Designing a minibinder against a DUF1878 family protein

The binder covers a surface made of short stretches of helix and the loops beside them, where nonpolar side chains lie among hydroxyl groups, exposed backbone and a few charges. This surface belongs to the target, a DUF1878 family protein from Bacillaceae. The binder has 78 residues and meets it mainly with its first helix, supported by the second.

Target sequence: MEAIHKRLDKIEFHMRLLAKMKEEGEYPFYRMVIEQGLTEEELIEVYKLCAEVNKKMHEQVEEGLLSRSSLLTHFVGMLNIKLDPLSTIRAIQAQEKLYQELMETLLKVSPYR

Starting binder sequence: SREEERRRLERELEEKTMQAVEVHQQIASVGRAAREAERNGGPPEEIRRLKERLARLKAEFARLLAEIGEIEAELAAM

The two are predicted to dock like this:
Amino acid sequence: MEAIHKRLDKIEFHMRLLAKMKEEGEYPFYRMVIEQGLTEEELIEVYKLCAEVNKKMHEQVEEGLLSRSSLLTHFVGMLNIKLDPLSTIRAIQAQEKLYQELMETLLKVSPYR
Amino acid sequence: SREEERRRLERELEEKTMQAVEVHQQIASVGRAAREAERNGGPPEEIRRLKERLARLKAEFARLLAEIGEIEAELAAM
Repeated sequence: MEAIHKRLDKIEFHMRLLAKMKEEGEYPFYRMVIEQGLTEEELIEVYKLCAEVNKKMHEQVEEGLLSRSSLLTHFVGMLNIKLDPLSTIRAIQAQEKLYQELMETLLKVSPYR
Repeated sequence: SREEERRRLERELEEKTMQAVEVHQQIASVGRAAREAERNGGPPEEIRRLKERLARLKAEFARLLAEIGEIEAELAAM
């Protein structure tokens, strides 16, 4: 059984996300975080992954060698195993303007077209 | 020809990527089922079966990632 302190930390984190959701708009990715029981540390790691793959995408574009399959493999290979890849890509696309272009690029790979 | 070989490798890479995505999706689904069963005190035999399936899926995912890495290395060497 999960330690009480860790369960309370997770509950407090989810309550903070719910408060943000009530303030403005839709937050489909935060909804997934809550539903799948991600910790704050797990959420931070997802955003780090987004930043890393986004940087790789821009480097590939600058080199004229964009490989959407390579970007998707990197994202899915490192994505938290609690999160469904397609649902997560679409949720982050809808919620995070910073990563809209990245998520659009990932959705152009054959399985998601 | 080398160009034909490259296109074959690129097609194989796309196919393996699609398989990896699908396996990751299954890992998320089965993992959730296992966590819910443990939280709700479900039958131990059901929990064991879910965890065994999860382990097999994780092994398959790791294998697919390794194969993708090999194909990427071959393409880079061309």

All structures and binding effects here are computed, not measured. Each mutant is compared with the parent sequence, meaning the best design up to that point, and every replacement is made in the binder.

1. How does the binder fare with V21E and A28F, both in its first helix? Result: the mutant comes out far behind in the prediction. In the parent sequence, Val21 rests against the target's Leu72, Val76 and Tyr112, while Ala28 only grazes the target loop from Ile81 to Asp84. The mutant cannot be placed reliably on the target. A charge in a nonpolar patch and a large ring in a tight space are both plausible causes, but their effects cannot be separated.

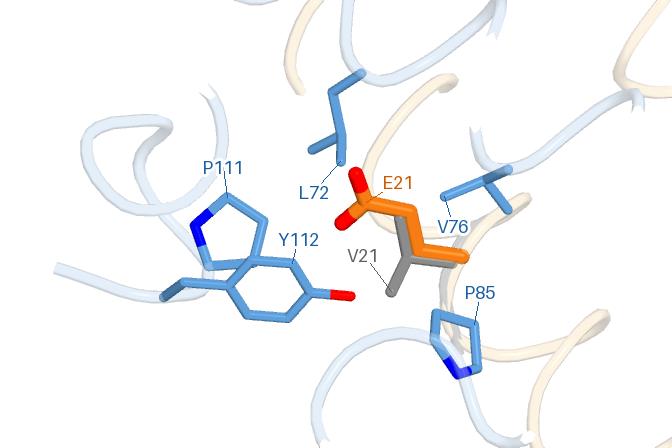
V21E laid onto the parent's pose, with the old side chain gray, the new one orange and target residues, including Leu72, Val76 and Tyr112, blue. These views use one predicted model apiece and draw its polar contacts as dashes; the text follows the consensus of the predictions, so the two can differ.

2. What follows from Q25W together with A28Q? Result: this pair also falls far behind. The binder's Gln25 lies against the target's Asp84 and Pro85, one helical turn from binder Ala28. Both replacements add bulk facing the same loop, and no dependable binding arrangement emerges. Crowding at either position could be responsible.

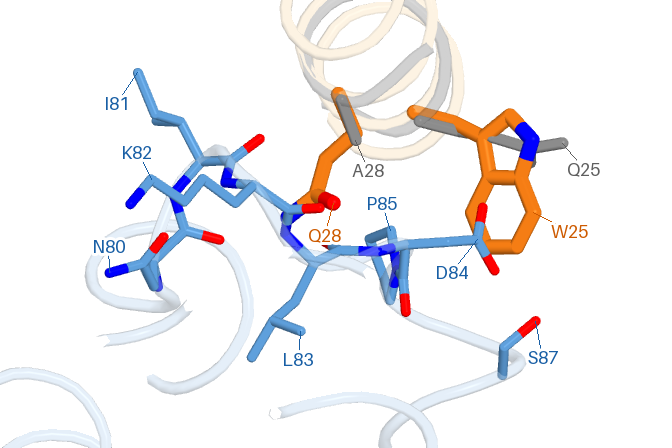
Q25W and A28Q laid onto the parent's pose, beside target residues Asn80 to Pro85.

3. What does A28E do alone? Result: the prediction puts it far behind the parent sequence. Alanine makes only glancing contact here, yet glutamate leaves the binder with no clear position. The small size of Ala28 probably lets the helix approach the loop, and an acid may also be repelled by the target's Asp84.

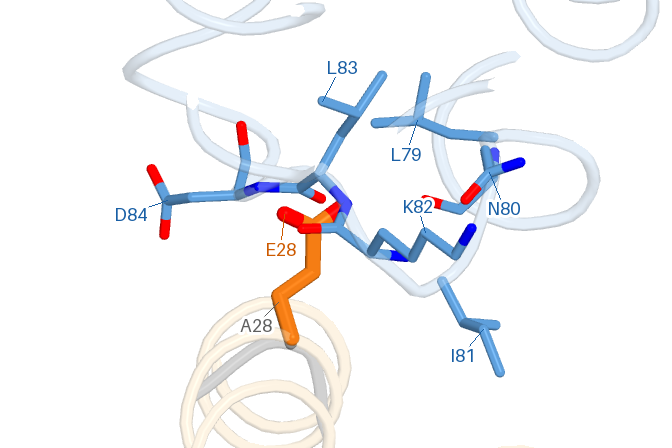
A28E laid onto the parent's pose, with target residues Leu79 to Asp84.

4. How do M18W and R35Q, far apart along the first helix, compare with the parent sequence? Result: the mutant comes out behind. The binder's Met18 ordinarily touches the target's Ser110 and Pro111, and its Arg35 lies along target Lys82. The new contacts are too uncertain to describe. Tryptophan may fit less easily than flexible methionine, or shortening Arg35 may be the cost.

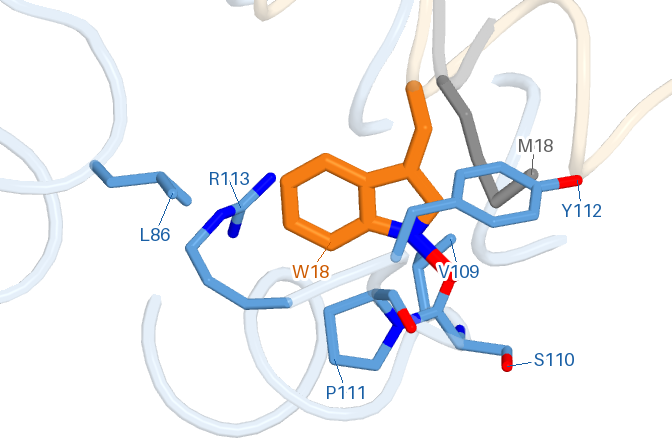
M18W with target Leu86 and residues Val109 to Arg113.

5. What if R35Q is paired with Q25K? Result: this mutant trails by a wide margin. The original side chains meet the target's Lys82, Asp84 and Pro85, whereas the mutant has no trustworthy placement. Lysine might be expected to suit that aspartate, so suspicion falls on R35Q, shared with the previous mutant, although neither replacement is isolated.

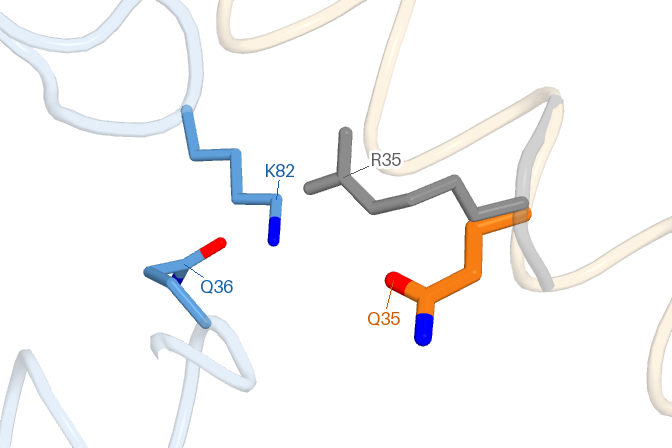
R35Q laid onto the parent's pose, near target Gln36 and Lys82.

6. What is the effect of H24Q, in the middle of the binding face? Result: it comes out far behind. The binder's His24 hydrogen-bonds to the target backbone at Val76, Asn80 and Leu83, and nestles against Val76, Leu79 and Pro85. With glutamine, the predicted complex becomes uncertain. Glutamine can form hydrogen bonds too, so the flat shape and fixed geometry of the histidine ring probably matter.

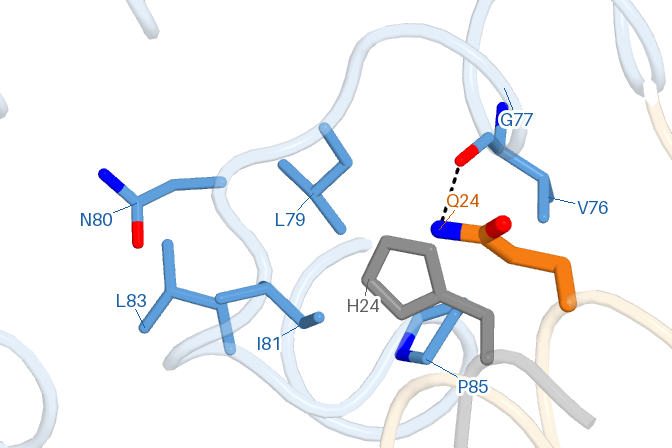
H24Q among target residues including Val76, Leu79, Asn80, Leu83 and Pro85.

7. Where does T17H place the binder? Result: far behind in the prediction. The binder's Thr17 hydrogen-bonds to the target's Ser69 and Thr73 and leans on Leu72. Histidine gives no reliable arrangement, suggesting that its ring is too large for a spot where a short side chain fits close to the target helix.

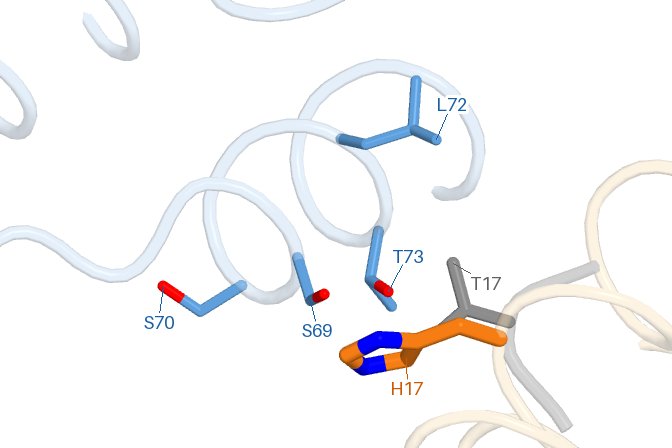
T17H beside target Ser69, Ser70, Leu72 and Thr73.

8. How does R35Y fare on its own? Result: the mutant lands far behind. The binder's Arg35 runs alongside the target's Lys82, and with tyrosine the docking is unresolved. Since both original residues are positive, their contact is not a charge attraction. Arginine's reach and flexibility may count, but this contact does little to explain so large a loss.

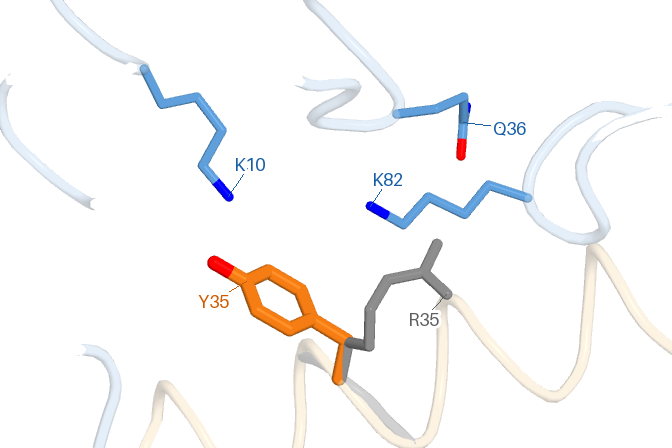
R35Y laid onto the parent's pose, with target Lys10, Gln36 and Lys82.

9. What happens with Q25R alone? Result: it comes out far ahead in the prediction and becomes the parent sequence. Gln25 touched the target's Asp84 and Pro85, while Arg25 rests on Asp84 only, where its positive charge plausibly complements the acid. Contacts also shift elsewhere. Binder Leu13 reaches target Ser69, binder Met18 reaches target Tyr112, and binder Arg32 hydrogen-bonds to target Gln36. Meanwhile, the binder's Thr17 loses its bond to Ser69 and its Val21 parts from Tyr112. Some of the gain may therefore come from a resettling of the whole helix.

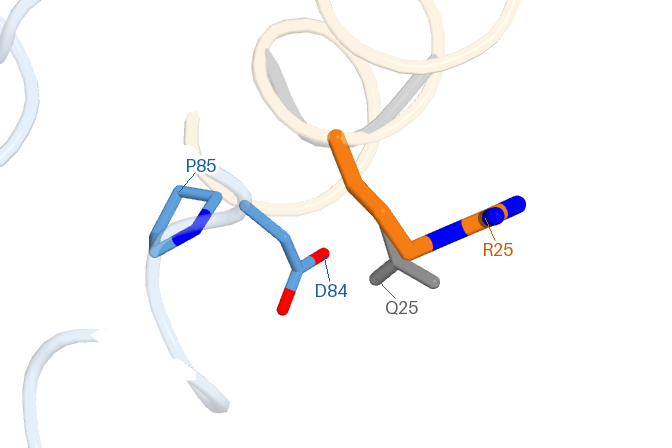
Q25R next to target Asp84 and Pro85.

10. How does T17H behave with Arg25 in place? Result: again it falls far behind. In this parent sequence, Thr17 touches the target's Leu72 and hydrogen-bonds to Thr73, and histidine once more leaves the complex ill defined. The bond to target Ser69 is already absent, so crowding or loss of the Thr73 bond is the likelier explanation.

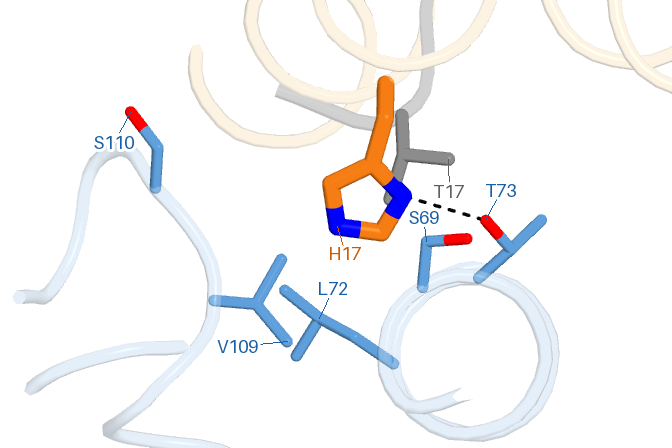
T17H with target Ser69, Leu72, Thr73, Val109 and Ser110.

11. What does R25N do? Result: the mutant finishes far behind the parent sequence. The binder's Arg25 reaches the target's Asp84, but the short, neutral asparagine yields no convincing placement. Together with the glutamine comparison, this suggests that the position benefits from length, positive charge or both.

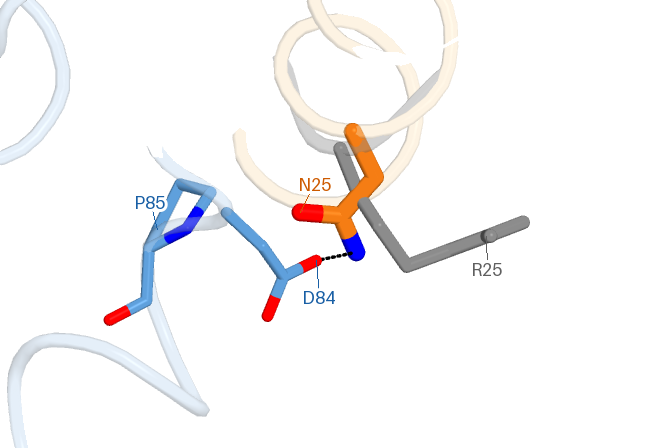
R25N beside target Asp84 and Pro85.

12. What comes of combining M18L and R32K in the first helix? Result: the mutant comes out ahead, and both replacements are carried forward. Met18 touched the target's Val109, Pro111 and Tyr112, and Leu18 keeps these while adding Ser110. The binder's Lys32 gives up arginine's hydrogen bond to target Gln36 and only brushes Glu35 and Gln36. Branched leucine may fit the loop more snugly, but neither replacement can be credited separately.

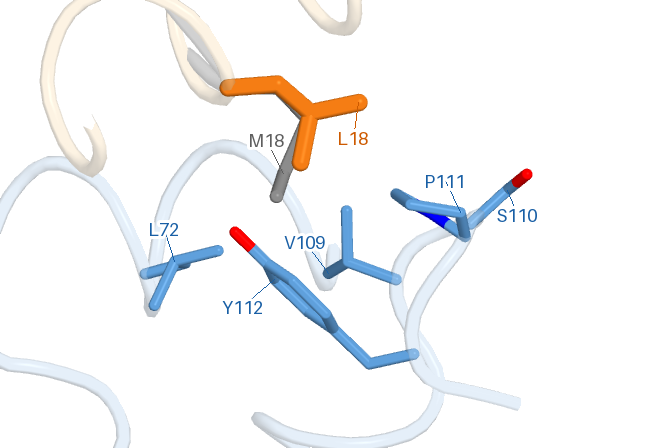
M18L with target Leu72 and residues Val109 to Tyr112.

13. How does E14T, earlier in the same helix, compare? Result: it comes out about level, and the parent sequence keeps Glu14. Glutamate touches the target's Val109 and hydrogen-bonds to the backbone of Ser110. Threonine bonds to target Ser69 instead, while binder Leu18 loses touch with target Tyr112. The new bond appears roughly to offset what is lost.

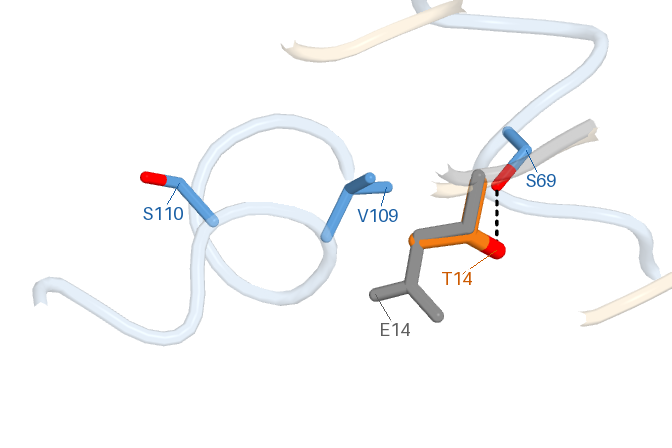
E14T with target Ser69, Val109 and Ser110.

14. What happens when L18F is joined by I68R in the second helix? Result: the prediction places the mutant far behind. Phe18 retains the target's Ser110 and Pro111 but loses Val109 and Tyr112. Arg68 keeps isoleucine's contact with target Thr73 and adds hydrogen bonds to Ser69 and Thr73. However, binder Leu13 leaves Ser69, and binder Glu14 loses both Val109 and Ser110. The larger side chains may push this end of the interface apart, at a cost the new hydrogen bonds do not repay.

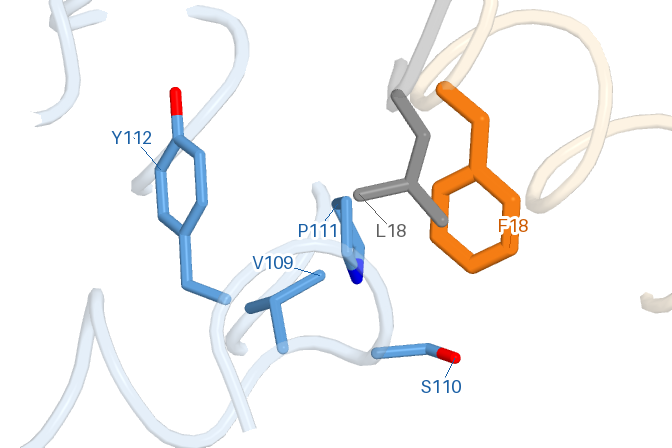
L18F against target residues Val109 to Tyr112.

15. What is the effect of L13H, at one end of the binding face? Result: it comes out ahead and joins the parent sequence. Leu13 simply touched the target's Ser69. His13 keeps that contact, hydrogen-bonds to the same serine and also reaches Ser70. A polar ring seems a better partner than a hydrocarbon side chain for this hydroxyl-rich patch.

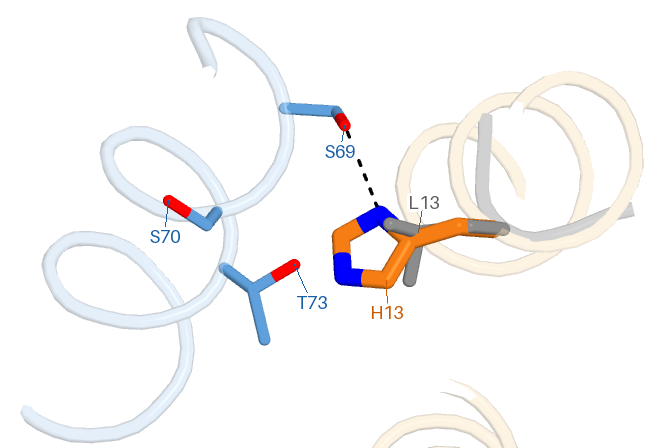
L13H near target Ser69, Ser70 and Thr73.

16. What if L18M restores the original methionine? Result: the two designs are about level, so Leu18 stays. Methionine holds on to the target's Val109 and Pro111 but lacks leucine's contacts with Ser110 and Tyr112. Those extra contacts apparently matter little here, which cautions against attributing the gain of mutant 12 to leucine alone.

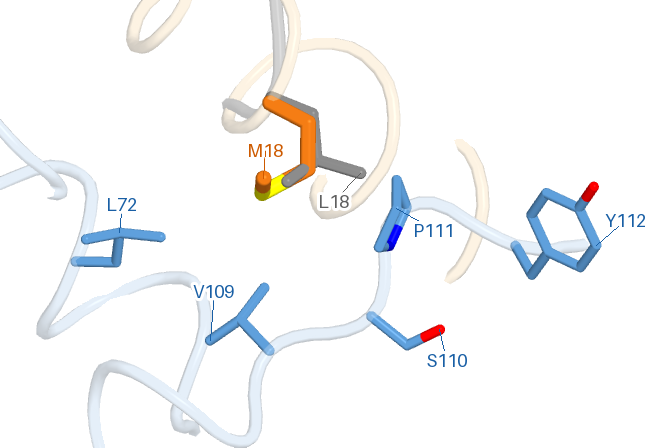
L18M with target Leu72 and residues Val109 to Tyr112.

17. How does the binder fare with R35P and I68E, one in each helix? Result: it comes out far behind in the prediction. Pro35 loses arginine's contact with the target's Lys82 and finds no lasting partner. Glu68 still touches target Thr73 and adds a hydrogen bond to it. Target Tyr112 passes from binder Leu18 to Val21, and binder Ala28 loses contact with target Leu83. Proline tends to disrupt helices and may loosen this end of the interface, though the glutamate could also contribute.

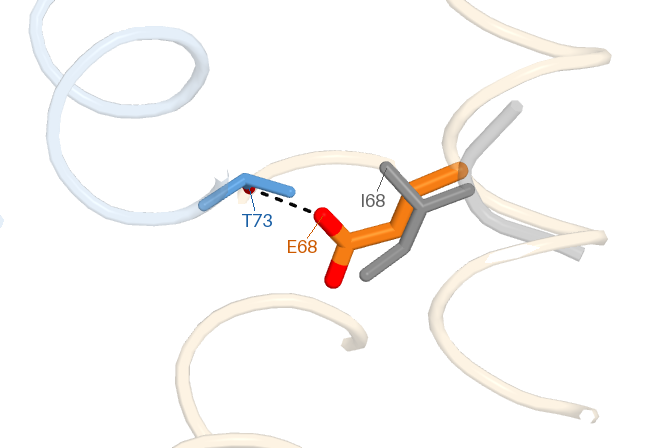
I68E beside target Thr73.

The best design overall is mutant 15, which carries L13H, M18L, Q25R and R32K and comes out far ahead of the starting binder in the prediction.

Final binder sequence: SREEERRRLEREHEEKTLQAVEVHRQIASVGKAAREAERNGGPPEEIRRLKERLARLKAEFARLLAEIGEIEAELAAM

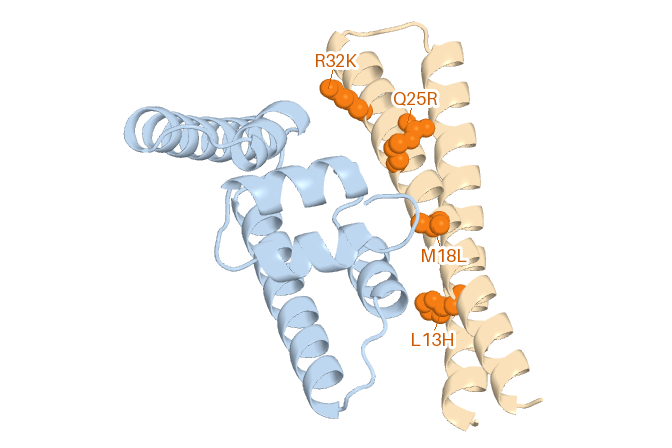
The whole final complex, with the target pale blue, the binder pale orange and the side chains that differ from the start as orange spheres.

What does this target want from a binder? The predictions favor a central His24 that bonds to the target backbone, along with a nonpolar Val21 against the target's Leu72, Val76, Pro85 and Leu86. They favor small side chains at binder positions 17 and 28: threonine to bond with target Thr73, and alanine beside target Lys82 and Leu83. The clearest gains come from Arg25 facing the target's Asp84 and His13 facing its Ser69 and Ser70.

Around this core, the predictions favor keeping binder Arg35 and accept leucine or methionine at position 18 and glutamate or threonine at 14. Binder Lys32 lies against target Gln36 in the final model, though its own contribution is unknown. The binder's Ile27, Phe61, Leu65 and Ile68 provide nonpolar support against the target's Ile81, Val76, Gly77 and Thr73.

The single replacements to avoid, according to the predictions, are T17H, H24Q, R25N, A28E and R35Y. On the weaker evidence of paired replacements, they also disfavor aromatic rings at binder position 18, a charge at 21 or 68, bulk at 28 and proline at 35.